Mutations in an antibody Fv against heat shock protein HspQ

The surface of HspQ covered by this antibody runs from a helix, across several strands and a polar turn, to a loop bordered by hydrophobic side chains. The target is the protein from Pseudomonadota, or possibly one domain of it. All structures and binding effects described here are inferred by computation, and none has been observed experimentally.

Target sequence: MTTMDEKIASFGIGQVIHHREFNYRGVIFDVDAVFQGTEEWFQKNVGVGNPSKEEPWYHVLIDQDGRVAYVAERNLLADDPTEPVEHPLLENFFTGFNGDHYQARQTLN

Starting antibody: VH: QVQLVESGPEMRKPGESLKISCKTSGYTLNDYAMAWVRQLPGKGLQWMGIIDPKFNFTRYHPSVQGHVTMSTDSSLTTAYLQWSSLKASDTGIYYCARLNEDPEQPYPFDSWGQGTLVTVSS VL: DIQLTQSPDSLAVSLGERATINCKSSQSAVNRYNGLNRLAWYQHKSGQPPKLLFFWGSNRASGVSDRFSGSGSGTDFTLTIDNLQAEDVALYYCQHWHMSIFNFGQGTKLEIK

This is the structural model for those sequences.
């Protein structure tokens, strides 16, 4: 008997989240359905939570640091969005905040 | 093995242009931010700026804003630092440095180039 | 943004003794959400590129001797070198980052007395 699970991203673009282990906070600006990095990167950086290449991975703007992270879904939790995110790329990806999440820029064809 | 190899020493006069390079290997340049750090004669290390080529993002220290330009080549193997008009006060050693991309806790500057000596004199 | 002031500007310490270098930031280096200090320490020997010693204030980088320790939080940070060796003669820098700005302290020169 074989069960085929469809991996559905639990988090979306503009959502404020934090890392389960390290508690850094950020906002998601892109989502990959499966790991899209290199094998070298994965082997070098595989760590906490034993992430899988087959789960969703998220591109995160790290609040205050001004850095970007690439994080497996199992390592993220939703966070309270009530305080602003500080990041130099924020306006590159978002037009504003609607009280719940950051609103992604619409890209014309 | 990650390597950052900078271009060789340069001699210039004030007012001349210059472009120095940092050639990367053992990783994908587009996936990592890179910084430039200088040491002027008798001074400490000074962060000059950061380039994140994936997002077309640059940020400069105010002391060099408008004076230098950071860029990468189209093949994404080489980062550049360039001056359109050098000053004698630009004499110093220039390092490229890669930001660490630990997926759990990113932190800066774990890999460095060997440094490029730039001498600007009349 | 955040200014880092190191003390002393230079010091001389006898072999086998303890060297202590302080770094004070003008504002807290703590990321208020994860409690980590956005502060690193570097060693810079003449003719070599800088070498990362600590990140997050006290996290030891790979290949750094256990004679070195980083401590402190918020605005006050300390790099300690126990059992000082001749090879430890160098310039030492703290560094803070915020919003992709990565400023260094002015540096501390360590010599053998």
């Amino acid at each position: 008997m074989t069960t085929m699970d469809e991996k559905i991203a639990s988090f979306g673009i503009g959502q404020v989240i934090h890392h389960r282990e390290f508690n850094y906070r950020g906002v998601i600006f892109d989502v990959d359905a499966v790991f899209q990095g290199t094998e070298e990167w994965f082997q070098k950086n595989v760590g906490v939570g034993n992430p899988s290449k087959e789960e969703p991975w998220y591109h995160v703007l790290i609040d205050q640091d001004g850095r970007v992270a690439y994080v497996a879904e199992r390592n993220l939790l939703a966070d309270d969005p009530t305080e602003p995110v500080e990041h130099p790329l924020l306006e590159n990806f978002f037009t504003g905040f609607n009280g719940d999440h950051y609103q992604a820029r619409q890209t014309l064809n | 093995q990650v390597q950052l190899v900078e271009s060789g020493p340069e001699m210039r006069k004030p007012g001349e242009s210059l472009k120095i390079s940092c050639k990367t290997s053992g990783y994908t340049l587009n996936d990592y931010a890179m910084a430039w750090v200088r040491q002027l004669p008798g001074k400490g290390l000074q962060w000059m700026g950061i380039i994140d080529p994936k997002f077309n993002f640059t940020r400069y220290h105010p002391s060099v804003q408008g004076h230098v330009t950071m860029s990468t080549d189209s093949s994404l193997t080489t980062a550049y630092l360039q001056w359109s008009s050098l000053k004698a006060s630009d004499t110093g050693i220039y390092y490229c440095a890669r930001l660490n991309e630990d997926p759990e806790q990113p932190y800066p500057f774990d890999s460095w180039g060997q440094g490029t000596l730039v001498t600007v004199s009349s | 943004d955040i200014q880092l002031t190191q003390s002393p500007d230079s010091l001389a310490v006898s072999l086998g003794e303890r060297a202590t270098i302080n770094c004070k930031s003008s504002q807290s280096a703590v990321n208020r959400y994860n409690g980590l200090n956005r502060l690193a320490w570097y060693q810079h020997k003449s003719g070599q590129p800088p070498k990362l010693l600590f990140f997050w204030g006290s996290n030891r980088a790979s290949g750094v001797s256990d004679r070195f320790s980083g401590s402190g939080s918020g605005t006050d940070f300390t790099l300690t070198i126990d059992n000082l060796q001749a090879e430890d003669v160098a310039l030492y820098y703290c560094q803070h980052w915020h919003m992709s700005i990565f400023n260094f302290g002015q540096g501390t020169k360590l010599e053998i007395k």

HC and LC denote the antibody's heavy and light chains, each numbered sequentially along the sequence shown. In the starting model, CDR-H3 reaches target W41 and N45 on the helix and target R67 on a strand. In CDR-H2, HC F55 rests against target F29, V68, L89 and F93, with HC F57 beside target P88 and L89. CDR-L1 and CDR-L3 meet the turn from target D63 to G66. Each mutant is built on and compared with the template, meaning the best design so far, which is initially the starting antibody.

The first mutant combines HC G26→K, LC Y33→Q and LC S100→T, and is predicted to destabilize the complex. In the template, HC G26 only grazes target E40, LC Y33 hydrogen-bonds to target R25 and lies against R25 and D63, and LC S100 bonds to the backbone of target D65 and G66. The mutant cannot be placed reliably on the target, so its contacts are unknown. Loss of the aromatic ring or crowding by the branched threonine could contribute, but the mutations cannot be judged separately. The template is kept.

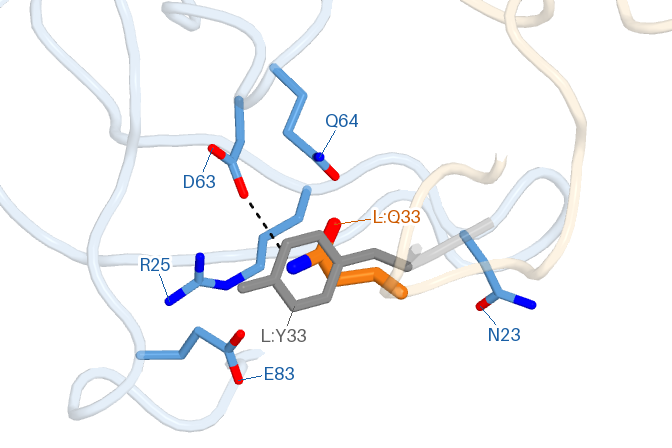
LC Y33→Q is shown near target R25, D63 and Q64, with the old side chain gray, the new one orange and target residues blue. Only one of the repeated predictions is pictured each time, with dashes for its possible hydrogen bonds; only those that persist from model to model count as bonds in the text.

HC N100→R with HC Y107→L, both in CDR-H3, leaves predicted affinity about the same. HC N100 had a backbone hydrogen bond with target R67, which HC Y107 only brushed. Neither replacement holds a steady contact, and HC Q105 also leaves target F22. These interactions appear dispensable in this setting, and the template stays.

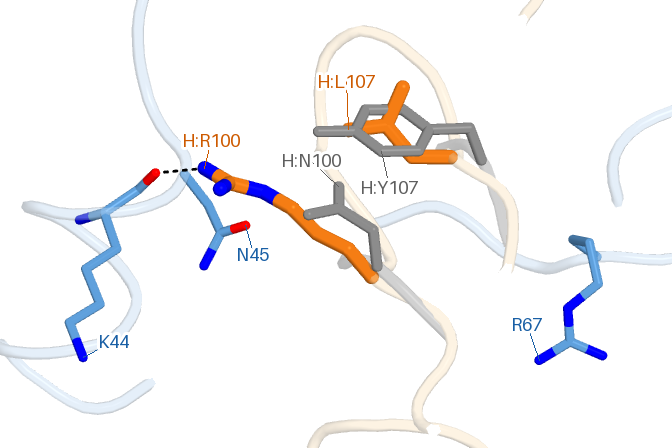
HC N100→R and HC Y107→L are shown with target K44, N45 and R67.

Pairing HC K54→E with HC Y107→F has no appreciable effect on the predicted stability of the complex. The original residues lie at the fringe of target H59 and R67, respectively, and their replacements make no lasting contact. Elsewhere HC D52 gains a salt bridge to target R67, while hydrogen bonds involving target Y24 and D63 disappear. Gains and losses may cancel, and neither mutation is retained.

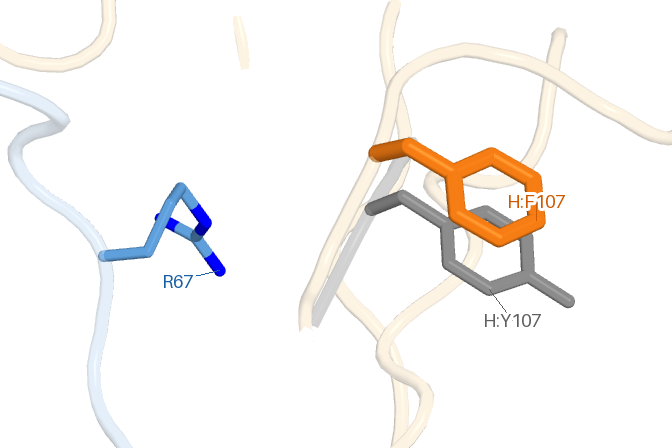
HC Y107→F is shown beside target R67.

For HC R98→E with LC W97→F, predicted affinity is essentially unchanged. The charge reversal in CDR-H3 replaces a like-charge approach to target K44 with a salt bridge, and the smaller ring in CDR-L3 still lies against target D65. The new ion pair looks favorable, but exposed charges must give up some of their water to pair, which may explain the lack of net gain. The template is unaltered.

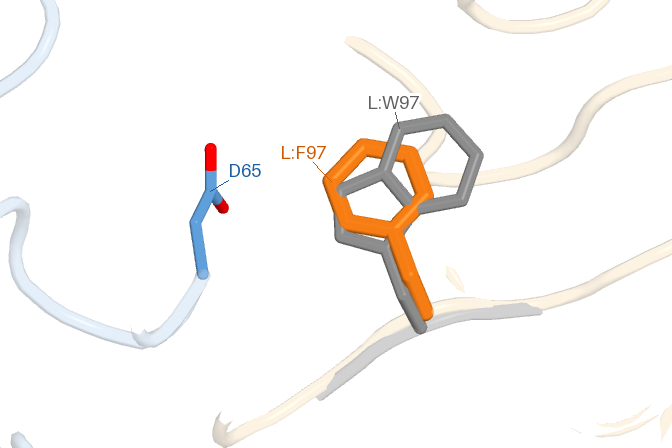
LC W97→F is shown next to target D65.

Predicted affinity is lower when HC E101→Y is combined with LC H98→S, and the mutant is set aside. The glutamate formed a salt bridge with target R67, while the histidine rested on target Q64 and hydrogen-bonded to its backbone. Tyrosine lacks the negative charge and serine has less reach, so either could be responsible. With no dependable model of the mutant complex, the cause remains open.

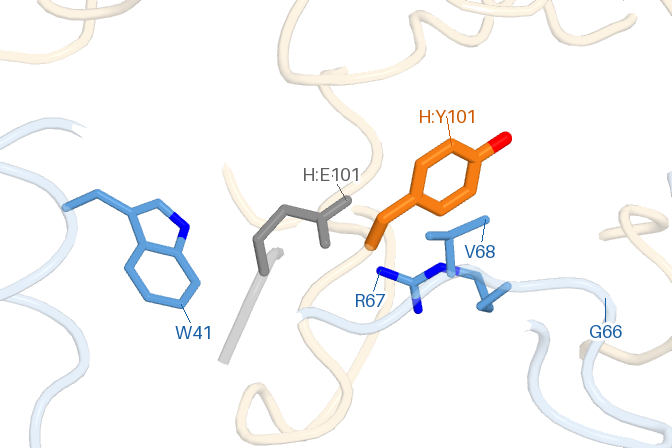
HC E101→Y is shown near target W41, R67 and V68, with the mutant laid onto the earlier design's pose.

LC H98→R alone is predicted to be neutral. Arginine gives up the contacts with target Q64 and forms a salt bridge with target E86, while neighboring LC W97 loses its packing on target D65. Histidine is therefore not uniquely suited to this position, although the exchange offers no reason to replace the template.

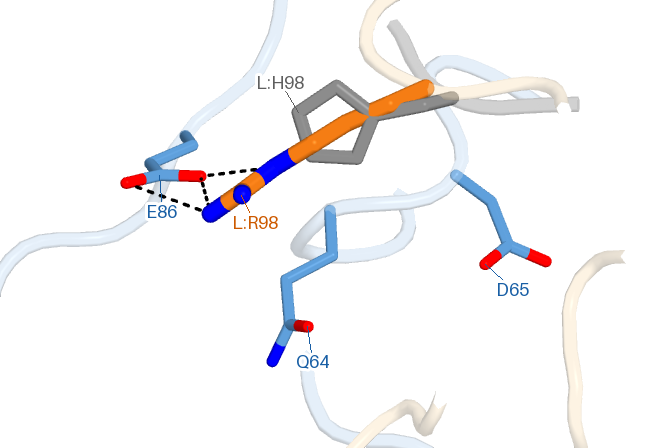
LC H98→R is shown with target Q64, D65 and E86.

LC N34→F together with LC S100→N yields a predicted affinity close to the template's. In CDR-L1, position 34 shifts from target N23 and Y24 to the aromatic pair F22 and Y24. LC N100 keeps the hydrogen bond to the target G66 backbone and packs against G66 and P88, but loses the backbone pairing with D65. The added packing may only offset what is lost, and these mutations are not carried forward.

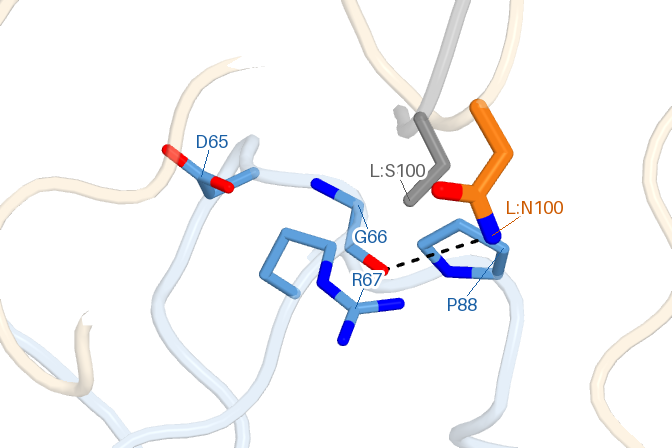
LC S100→N is shown with target D65, G66, R67 and P88.

The single mutation HC P103→I is predicted to stabilize the complex. Proline lay against target W41 and N45 and made a backbone hydrogen bond with target Y24, whereas isoleucine only skims W41 and N45. Its own contacts thus do not explain the gain. Nearby, however, HC D102 acquires a salt bridge to target K44 and a backbone hydrogen bond with N45, and HC R98 no longer lies close to K44. HC D52 also pairs with target R67. Removing the proline ring plausibly lets CDR-H3 settle differently against the helix. This mutant becomes the template.

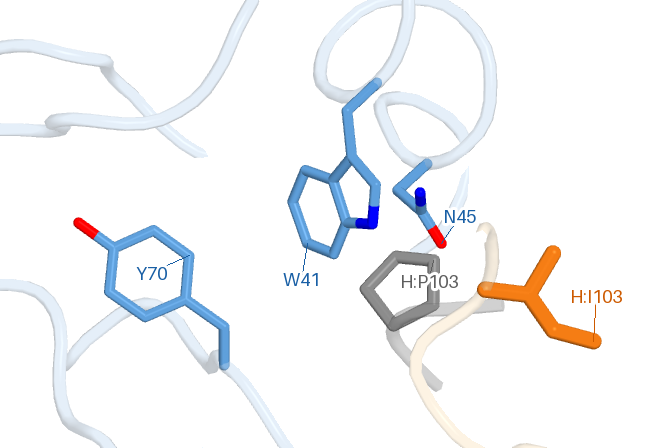
HC P103→I is shown with target W41, N45 and Y70.

With LC Y33→H, LC R38→Q and LC M99→N, predicted affinity is higher. Histidine keeps the hydrogen bond to target R25 and adds others to D63 and Q64. Glutamine trades packing on target D65 for a hydrogen bond to the Q64 backbone. Asparagine preserves the backbone pairing with target Q64 and D65, and its packing moves from H87 to Q64. LC R32 gains a salt bridge to target E86, while HC D52 and HC E101 lose theirs to target R67. Compact polar side chains appear to suit this turn, though no single mutation can be credited. All three enter the template.

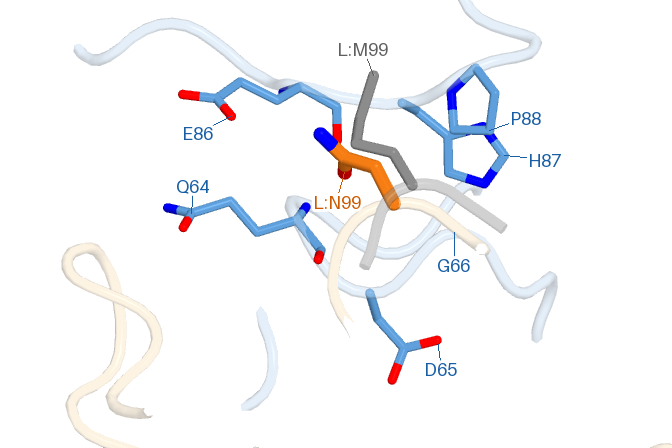
LC M99→N is shown with target Q64, D65, E86, H87 and P88.

Introducing HC F55→A and HC I103→V is predicted to destabilize the complex. The phenylalanine ring covered target F29, V68, L89 and F93, but alanine scarcely reaches V68 and L89. Valine packs on target F22 and makes a backbone hydrogen bond with N45, where isoleucine had only marginal contacts. HC K54 also approaches the like charge of target R67. Uncovering the hydrophobic patch is a plausible cause, though it is not tested alone. The template is retained.

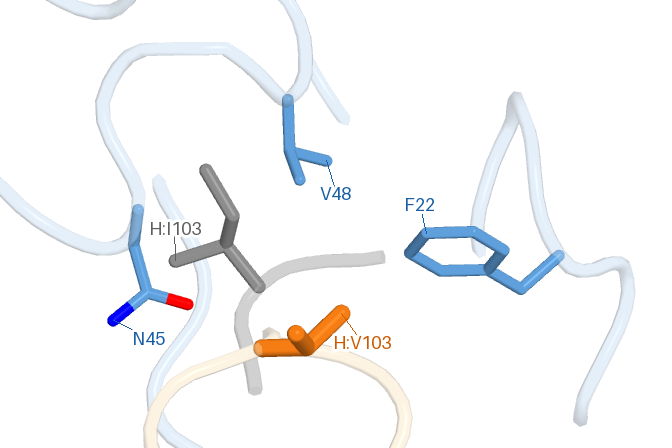
HC I103→V is shown with target F22, N45 and V48, with the old binder laid onto the new pose.

LC N34→T and LC S100→A together give a higher predicted affinity. Threonine gives up a backbone hydrogen bond with target N23, remains against Y24 and extends its packing to R25. Alanine keeps the backbone pairing with target D65 and rests on G66 instead of hydrogen-bonding to it, so the serine hydroxyl seems unnecessary. In CDR-H3, HC E104 moves from target F22 to V48 and V71 and gains a backbone hydrogen bond with N45. The benefit may be partly indirect, and both mutations are carried into the template.

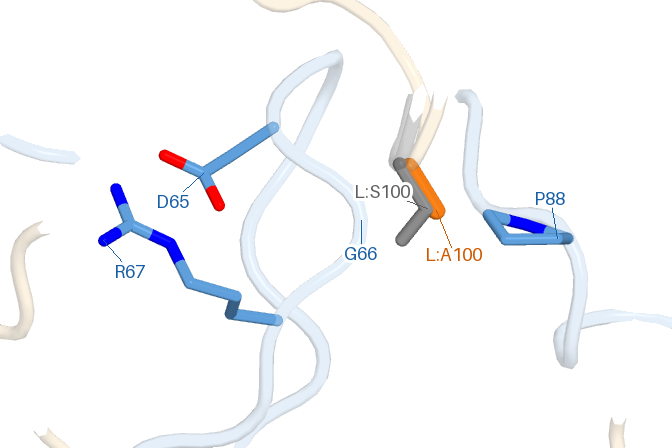
LC S100→A is shown with target D65, G66, R67 and P88.

The combination of HC R59→H, HC D102→V and HC I103→F makes little difference to predicted affinity. Histidine packs on target P88, which arginine hardly reached. Valine keeps the backbone hydrogen bond with target N45 but loses the one with W41 and the salt bridge to K44. Phenylalanine lies on target F22 and G47 rather than N45. HC F55 leaves target V68, L89 and F93, while CDR-H1 gains contacts with target T38 and W41. New contacts can apparently compensate for a looser hold on the hydrophobic patch, but the template stands.

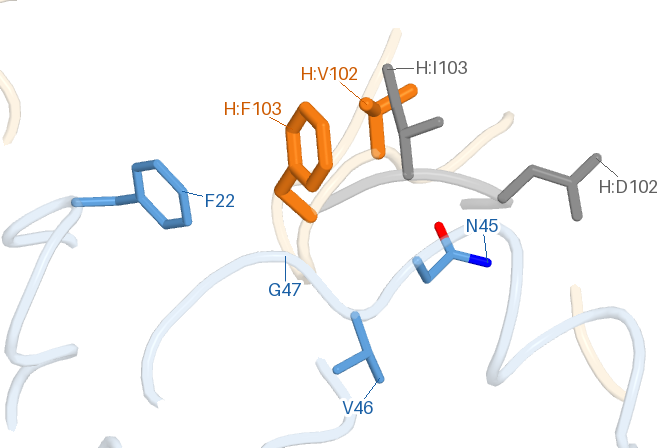
HC I103→F and HC D102→V are shown with target F22, N45, V46 and G47, with the old binder laid onto the new pose.

A mutant carrying HC F55→L, LC N31→F and LC W97→F has lower predicted affinity and is not kept. Leucine still touches target F29 and V68 but no longer L89 or F93. The LC phenylalanines pack around target D65, yet cannot supply the hydrogen bonds that asparagine made to the D63 backbone and tryptophan made to D65. CDR-H3 also loses backbone hydrogen bonds with target Y24, W41 and N45. Since LC W97→F was tolerated in an earlier combination, the other mutations are somewhat stronger suspects, although the template has changed since then.

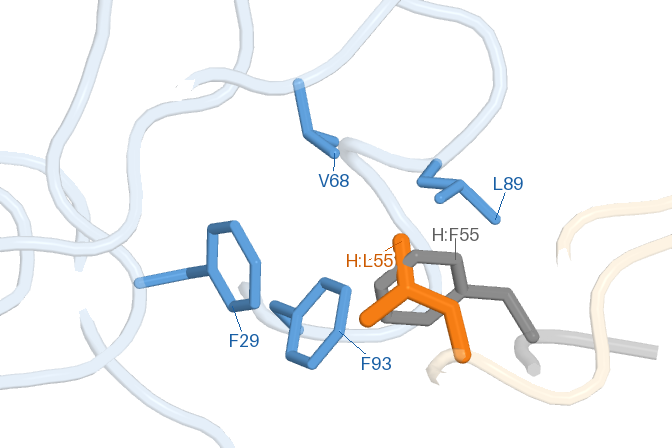
HC F55→L is shown with target F29, V68, L89 and F93.

Predicted affinity holds roughly steady with HC D102→N alone. Removing the charge eliminates the salt bridge to target K44, and the backbone hydrogen bonds with W41 and N45 give way to backbone pairing with target V68. The loop seems to have an alternative arrangement of similar merit, so the K44 ion pair appears not to be essential. Aspartate remains in the template.

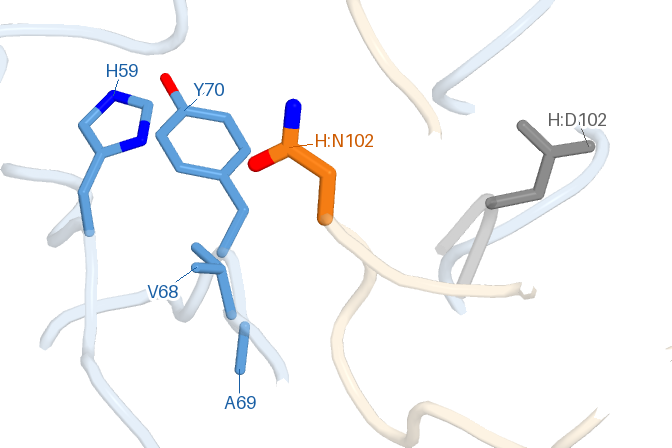
HC D102→N is shown with target H59, V68, A69 and Y70, with the old binder laid onto the new pose.

HC D52→Y with HC Y107→F is predicted neither to stabilize nor to destabilize the complex appreciably. The aspartate had no persistent contact, and the new tyrosine hydrogen-bonds to the target G66 backbone. Position 107 loses its backbone hydrogen bond with target R67. LC R32 gains a salt bridge to target E83, but CDR-H3 loses contacts with target Y24, W41 and V48. The changes appear to balance, and neither mutation is adopted.

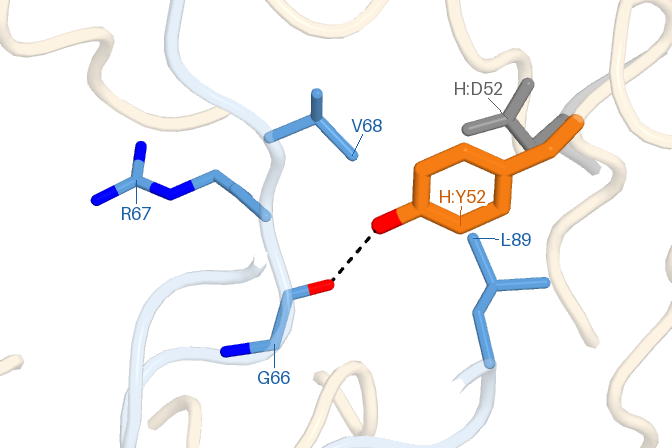
HC D52→Y is shown with target G66, R67, V68 and L89.

The best design overall carries HC P103→I and LC Y33→H, N34→T, R38→Q, M99→N and S100→A. Its predicted affinity is far higher than that of the starting antibody, although the modelled interface is only moderately certain.

Best design: VH: QVQLVESGPEMRKPGESLKISCKTSGYTLNDYAMAWVRQLPGKGLQWMGIIDPKFNFTRYHPSVQGHVTMSTDSSLTTAYLQWSSLKASDTGIYYCARLNEDIEQPYPFDSWGQGTLVTVSS VL: DIQLTQSPDSLAVSLGERATINCKSSQSAVNRHTGLNQLAWYQHKSGQPPKLLFFWGSNRASGVSDRFSGSGSGTDFTLTIDNLQAEDVALYYCQHWHNAIFNFGQGTKLEIK

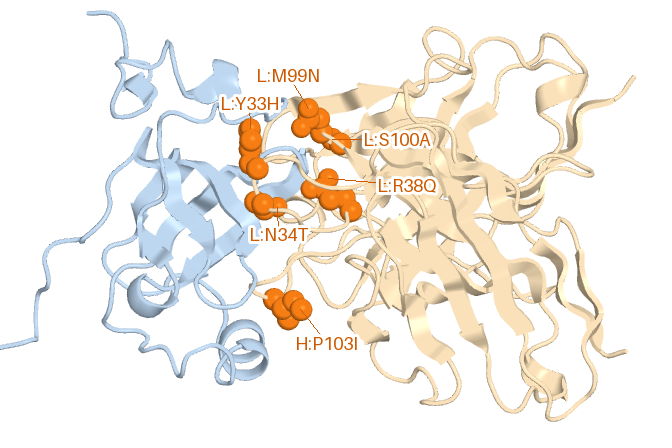
The whole final complex is shown with the target pale blue, the binder pale orange and side chains that differ from the start as orange spheres.

On this target, the predictions favor compact hydrogen-bonding side chains around target R25, D63, Q64 and D65, supplied by LC N31, H33, Q38 and N99. They favor preserving the backbone pairing of LC 99 and 100 with the turn, with alanine sufficient against target G66 and threonine suitable beside Y24 and R25. A large aromatic residue at HC 55 appears best for the patch of target F29, V68, L89 and F93, flanked by HC F57 on P88 and L89. In CDR-H3, isoleucine is favored over proline at HC 103, in a loop whose backbone meets target W41 and N45 and whose E104 hydrogen-bonds to target H19 and N75. The predictions give little reason to add salt bridges to target K44 or E86 for their own sake. They caution against shrinking HC F55 or replacing the LC hydrogen-bond donors at the turn with nonpolar rings, although that caution rests on mutants with several changes at once.